Student: The target is a bacterial DUF5678 domain-containing protein.

Its sequence is: MEEISKEKLSLKEFEKKPDGSWVCVQNADLMTKSGKVIRVLPGTVFRKGCPLWGCEVAEALDEVSAVQ

The starting minibinder is: SKELKRQIQALLKRIEKRARRLARLARKKGLKKLEKEVREKFEAHESAAKIILQVYNEDPDDPDVKEHLEKLGKSFDRIFGKLEKKIKNN

Predicted complex (target, then binder):
Amino acid sequence: MEEISKEKLSLKEFEKKPDGSWVCVQNADLMTKSGKVIRVLPGTVFRKGCPLWGCEVAEALDEVSAVQ
Amino acid sequence: SKELKRQIQALLKRIEKRARRLARLARKKGLKKLEKEVREKFEAHESAAKIILQVYNEDPDDPDVKEHLEKLGKSFDRIFGKLEKKIKNN
Repeated sequence: MEEISKEKLSLKEFEKKPDGSWVCVQNADLMTKSGKVIRVLPGTVFRKGCPLWGCEVAEALDEVSAVQ
Repeated sequence: SKELKRQIQALLKRIEKRARRLARLARKKGLKKLEKEVREKFEAHESAAKIILQVYNEDPDDPDVKEHLEKLGKSFDRIFGKLEKKIKNN
């Protein structure tokens, strides 16, 4: 099954809210492992336990944020 | 196909309807933490469903739309089923 690759995520397009969720604040292109591009619009919300296209995006963004 | 689009739209409507009803019930019972959790889980599931619809609109023949739709529906039913039990049992 085609899934979003967490290894290509960046933080520029997202803000973390005080409740621990992430929200898209700019148009963002998320890529699957096969190279498909899924465009995410401002207002899109990511939360633990609710994967988007097979990917736990909120967890992935937490990981990227912790390294940077 | 048109049937897959209808299924995506039906899930989106089902998400909104159930989340609205549970948020109202939690609020009436004074369960502020559970009401907030319902609203937050609604936002995430609504976002995921809208992206599935976006992928479908860009390519109605996308081979992965149906499977992701089914997985989202299962996630929604599981999560909101648990929330509903917590709200009704308080």

Tutor: None of these binders has been made or tested, so all structures and outcomes are computed predictions.

Student: What happens when binder aspartate 64 changes to proline and serine 75 to aspartate?

Tutor: The mutant ranks lower, so the starting sequence remains the working design. In the binder's third helix, Asp64 rests against target Glu2 and Trp53, while Ser75 grazes target Gly49. The mutant cannot be placed reliably on the target. Proline may disturb the helix, but either change could be responsible.

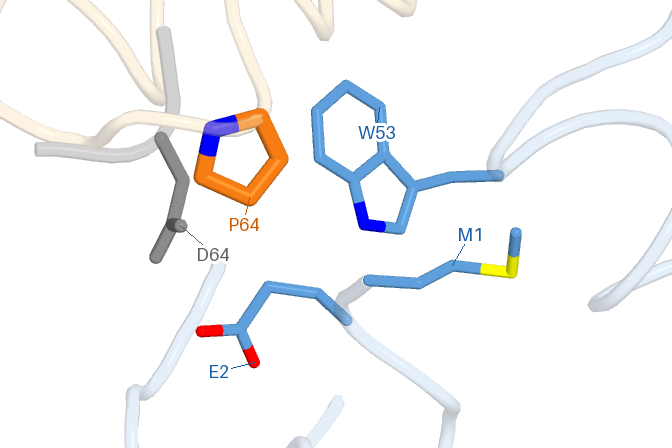
Aspartate 64 to proline, with the old side chain gray, the new one orange, and target Met1, Glu2 and Trp53 blue. Each close-up shows one of several predicted models, with close polar atoms joined by dashes; the text follows the consensus of the predictions, so the two can differ.

Student: And aspartate 64 to arginine, alone?

Tutor: Predicted affinity falls sharply, and Asp64 stays. A positive charge near target Glu2 looks attractive on paper, but no trustworthy binding arrangement emerges, so contacts cannot explain the loss.

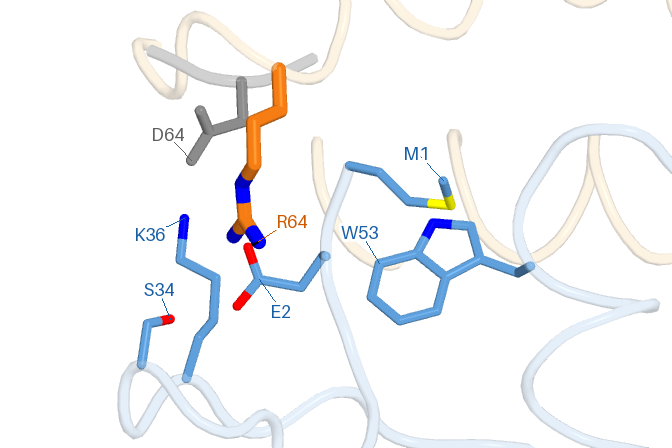
Aspartate 64 to arginine, with target Met1, Glu2, Lys36 and Trp53.

Student: What about glutamate 67 to asparagine?

Tutor: It ranks about the same and is not kept. Both side chains lie against target Met1, a contact that apparently needs no charge.

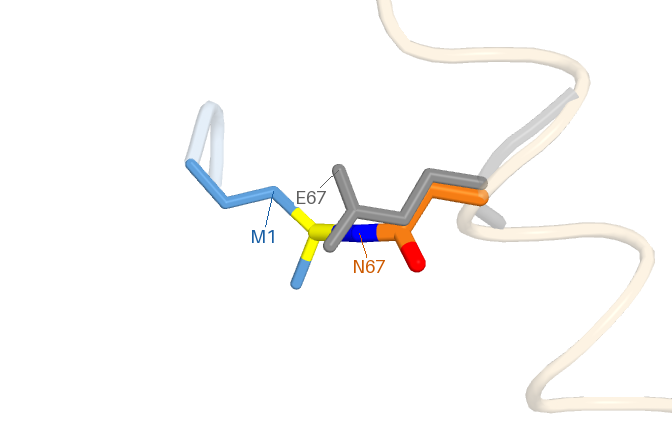
Glutamate 67 to asparagine, with target Met1.

Student: How does glutamate 40 to glutamine fare?

Tutor: Predicted affinity rises, and this becomes the working design. Glu40, in the binder's second helix, forms a salt bridge with target Arg47 but sits near the target's negative Asp19. Neutral glutamine hydrogen-bonds to both. Relieving the repulsion probably outweighs losing the salt bridge.

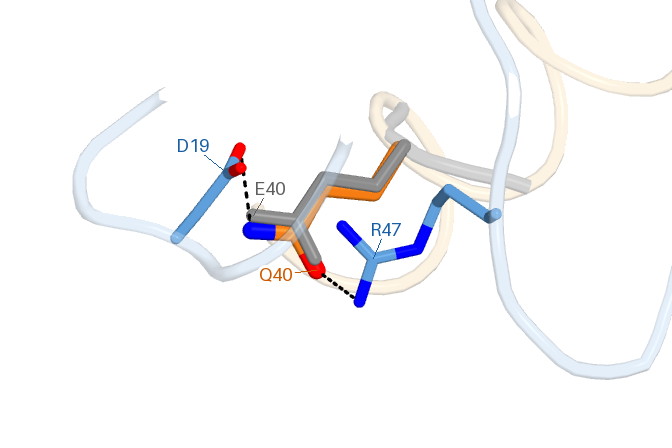
Glutamate 40 to glutamine, with target Asp19 and Arg47.

Student: And next door, lysine 41 to aspartate?

Tutor: This mutant is expected to be a much stronger binder, and the change is carried forward. Lysine holds a positive charge near target Arg47, whereas aspartate makes a salt bridge with it, likely turning repulsion into attraction. Elsewhere, binder Ala44 meets target Val45, and binder Arg78 and Ile79 engage target Gly49.

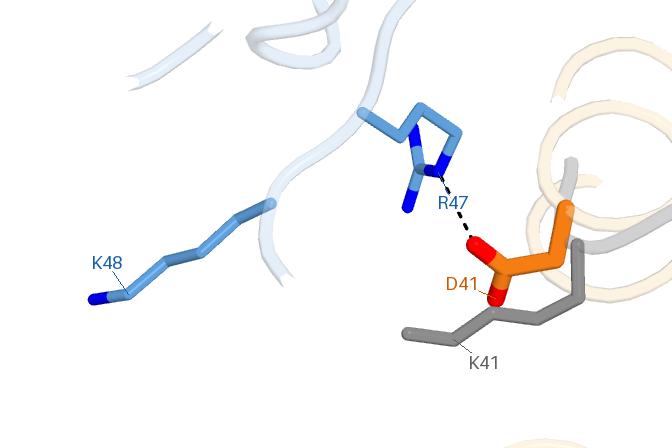
Lysine 41 to aspartate, with target Arg47 and Lys48.

Student: What does aspartate 64 to histidine do?

Tutor: Predicted affinity hardly moves, so Asp64 remains. Histidine touches target Glu2 without repulsion but leaves target Trp53, while binder Val55 reaches target Ile38. These shifts may cancel out.

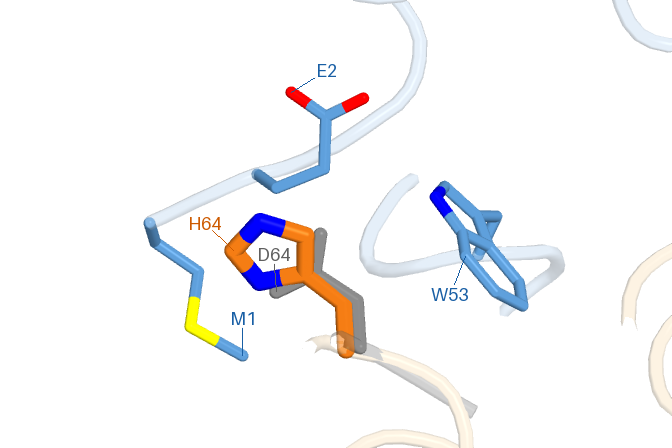
Aspartate 64 to histidine, with target Met1, Glu2 and Trp53.

Student: And histidine 68 to glutamine?

Tutor: The calculation disfavors it, and it is dropped. From the third helix, His68 contacts target Met1 and Trp53 and hydrogen-bonds to the backbone of target Glu2. Glutamine keeps Trp53 and bonds to the target's Gly54 backbone instead. Binder positions 67 and 68 both lose Met1, which may contribute to the decline.

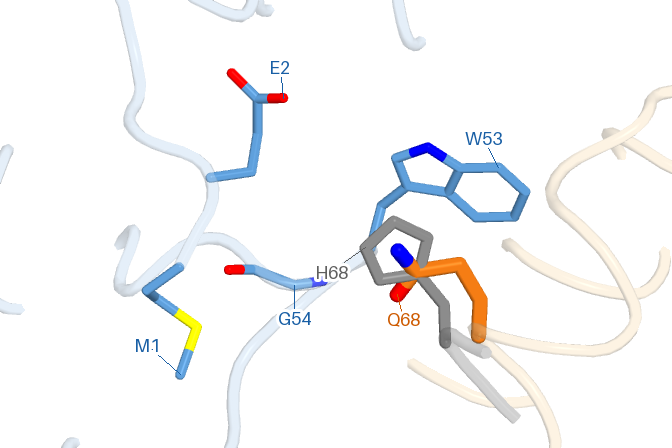
Histidine 68 to glutamine, with target Met1, Glu2, Trp53 and Gly54.

Student: What about alanine 48 to glutamate?

Tutor: It is expected to hurt badly and is rejected. Ala48, in the second helix, only brushes target Cys50, Pro51 and Leu52. Glutamate reaches Leu52 and hydrogen-bonds to the target's Trp53 backbone, but binder Ala44, His45 and Asp64 lose contacts. Putting a charge into this largely nonpolar patch is probably costly.

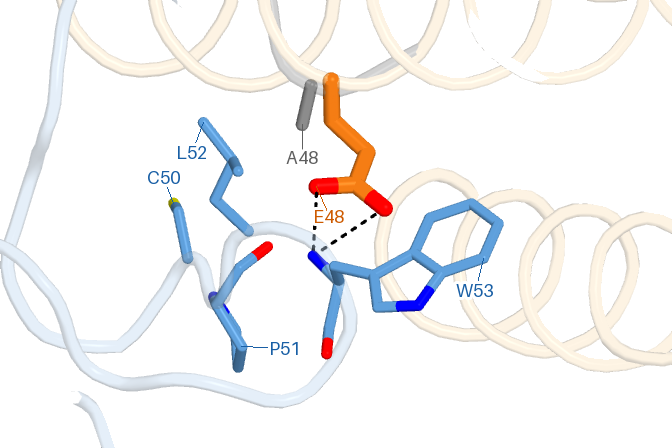
Alanine 48 to glutamate, with target Cys50, Pro51, Leu52 and Trp53.

Student: And isoleucine 52 to asparagine?

Tutor: The ranking is essentially unchanged, and Ile52 stays. Its contact with target Trp53 mostly fades with asparagine, but binder Val65 now meets that ring, perhaps compensating.

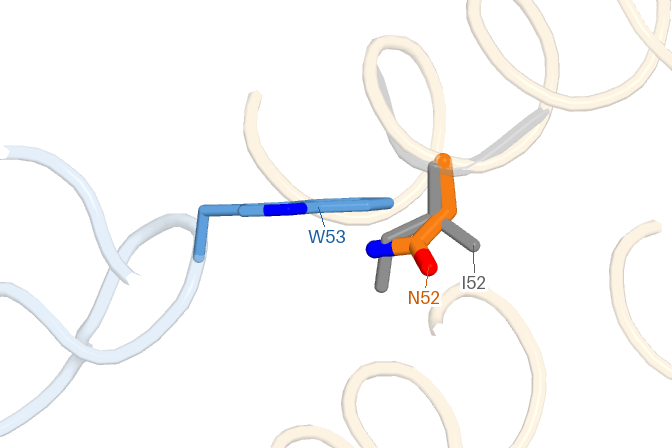
Isoleucine 52 to asparagine, with target Trp53.

Student: Suppose aspartate 64 changes to asparagine and glutamate 67 to aspartate?

Tutor: The pair ranks about level with the working design and is set aside. Asn64 replaces the repulsion from target Glu2 with a hydrogen bond and keeps target Trp53, while Asp67 still touches target Met1. The contacts do not show why this brings no gain.

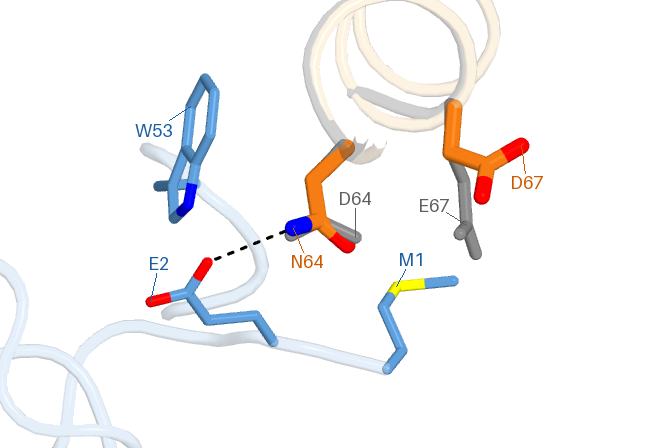
Aspartate 64 to asparagine and glutamate 67 to aspartate, with target Met1, Glu2 and Trp53.

Student: What about glutamate 67 to isoleucine?

Tutor: It is expected neither to help nor to hurt, so Glu67 remains. Isoleucine also leans on target Met1, suggesting that this position accepts quite varied chemistry.

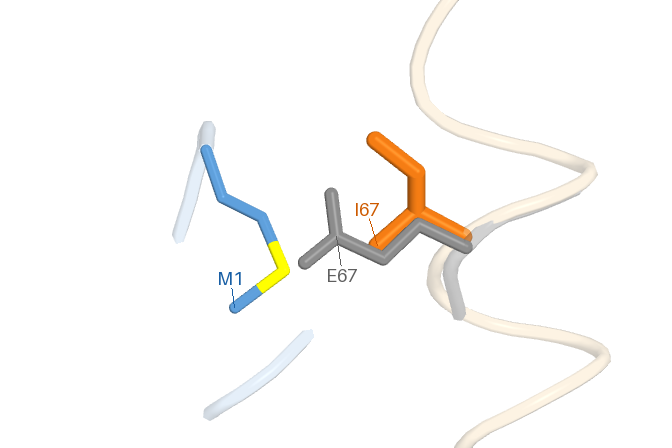
Glutamate 67 to isoleucine, with target Met1.

Student: And isoleucine 51 to leucine?

Tutor: Predicted affinity is similar, and the change is not adopted. Leucine keeps this second-helix contact with target Leu52 and adds target Ile38. Other contacts come and go, including the loss of binder Gln54's hydrogen bond to target Arg39, so it looks like an even trade.

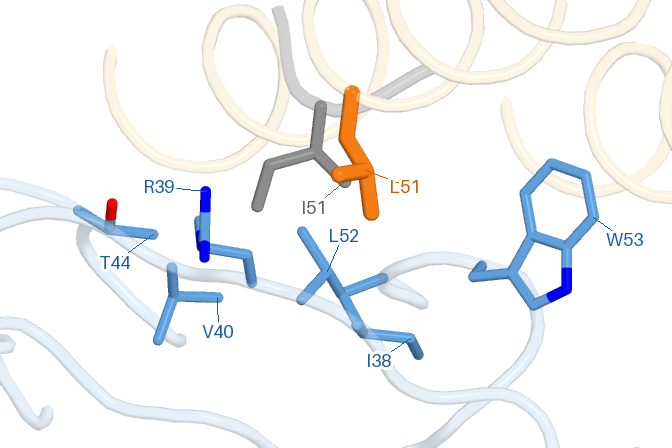
Isoleucine 51 to leucine, with target Ile38, Arg39, Val40 and Leu52.

Student: How about alanine 48 to isoleucine together with histidine 68 to asparagine?

Tutor: This mutant ranks higher and becomes the working design. Where alanine scarcely reaches the target, Ile48 nestles against its Phe46, Cys50 and Leu52. Asn68 gives up target Met1 and Glu2 but stays against target Trp53 and hydrogen-bonds to its backbone. Filling the nonpolar patch plausibly helps, though neither change can be credited separately.

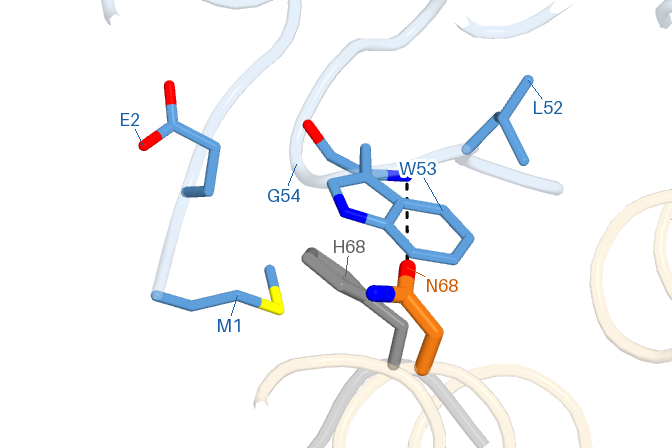
Histidine 68 to asparagine, with target Met1, Glu2 and Trp53.

Student: What does glutamine 54 to arginine do?

Tutor: The calculation has no real preference, so Gln54 stays. Both residues hydrogen-bond from the second helix to the target's Arg39 backbone, and arginine's added contact with target Leu41 brings no evident benefit.

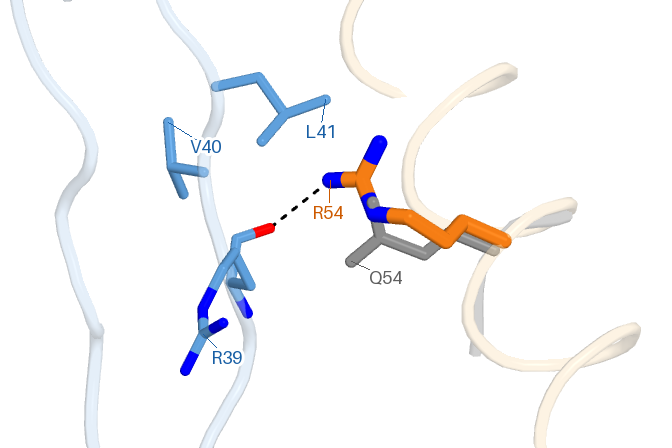
Glutamine 54 to arginine, with target Arg39, Val40 and Leu41.

Student: And alanine 44 to tryptophan with asparagine 68 to isoleucine?

Tutor: That is expected to be a far weaker binder, and both changes are discarded. Ala44 sits against target Val45 and Arg47, where tryptophan may not fit, and isoleucine's side chain cannot hydrogen-bond to target Trp53 as asparagine's can. Without a dependable model of this complex, either explanation is tentative.

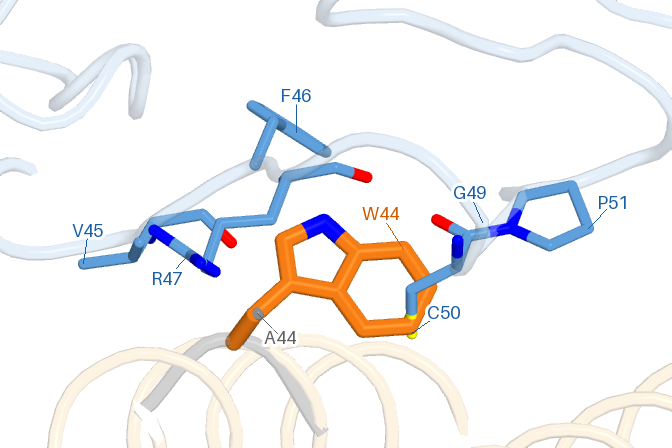
Alanine 44 to tryptophan, overlaid on the earlier design's pose, with target Val45, Phe46, Arg47 and Cys50.

Student: What about isoleucine 48 to methionine?

Tutor: Predicted affinity holds roughly steady, and Ile48 is retained. Methionine loses target Cys50 but still covers target Phe46 and Leu52, so either nonpolar side chain seems to serve.

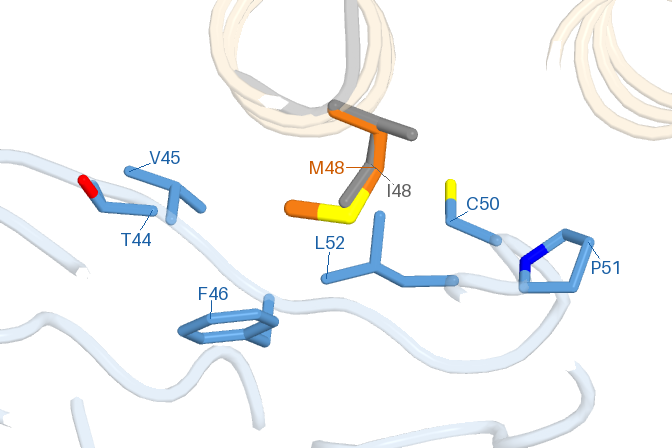
Isoleucine 48 to methionine, with target Phe46, Cys50 and Leu52.

Student: And serine 47 to asparagine?

Tutor: It ranks lower, so Ser47 stays. Both residues touch target Thr44 from the second helix and hydrogen-bond to the target's Val45 backbone, but asparagine loses the close packing against Val45. The smaller serine probably fits better.

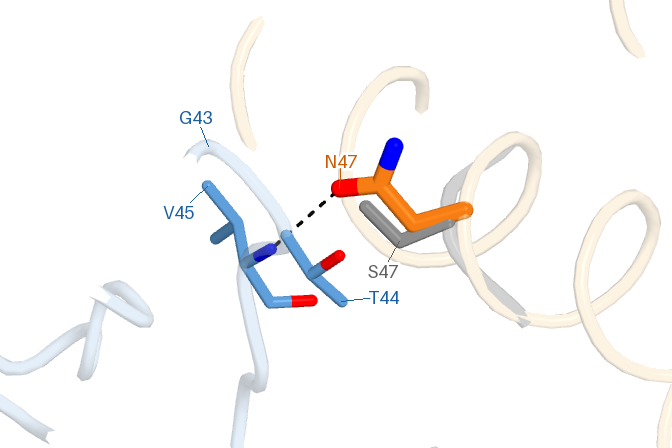
Serine 47 to asparagine, with target Gly43, Thr44 and Val45.

Student: Which design comes out best overall?

Tutor: The one combining glutamate 40 to glutamine, lysine 41 to aspartate, alanine 48 to isoleucine and histidine 68 to asparagine. It ranks far above the start, and its interface is predicted with confidence.

Its sequence is: SKELKRQIQALLKRIEKRARRLARLARKKGLKKLEKEVRQDFEAHESIAKIILQVYNEDPDDPDVKENLEKLGKSFDRIFGKLEKKIKNN

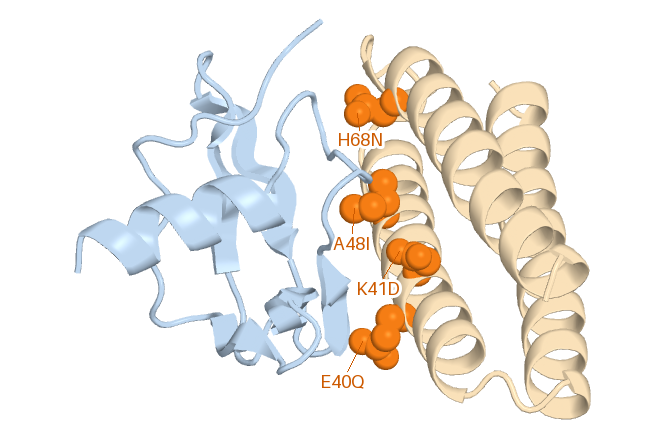
The final complex, with the target pale blue, the binder pale orange and the changed side chains as orange spheres.

Student: So what does this target want from a binder?

Tutor: The predictions favor an interface carried by the second helix and supported by the third. Facing target Asp19 and Arg47, they prefer a neutral hydrogen-bonding residue at binder position 40 and, above all, a negative one at 41. They favor a small serine at 47 against target Val45, and probably a small residue at 44. Isoleucine or methionine at 48 suits target Phe46 and Leu52, in combination with asparagine at 68 beside target Trp53. Binder positions 51, 52, 54 and 67 tolerate the substitutions tried without gaining from them.

The calculation disfavors lysine at 41, asparagine at 47, glutamate at 48, arginine at 64 and glutamine at 68. It also argues against pairing Pro64 with Asp75, or Trp44 with Ile68, in the binder.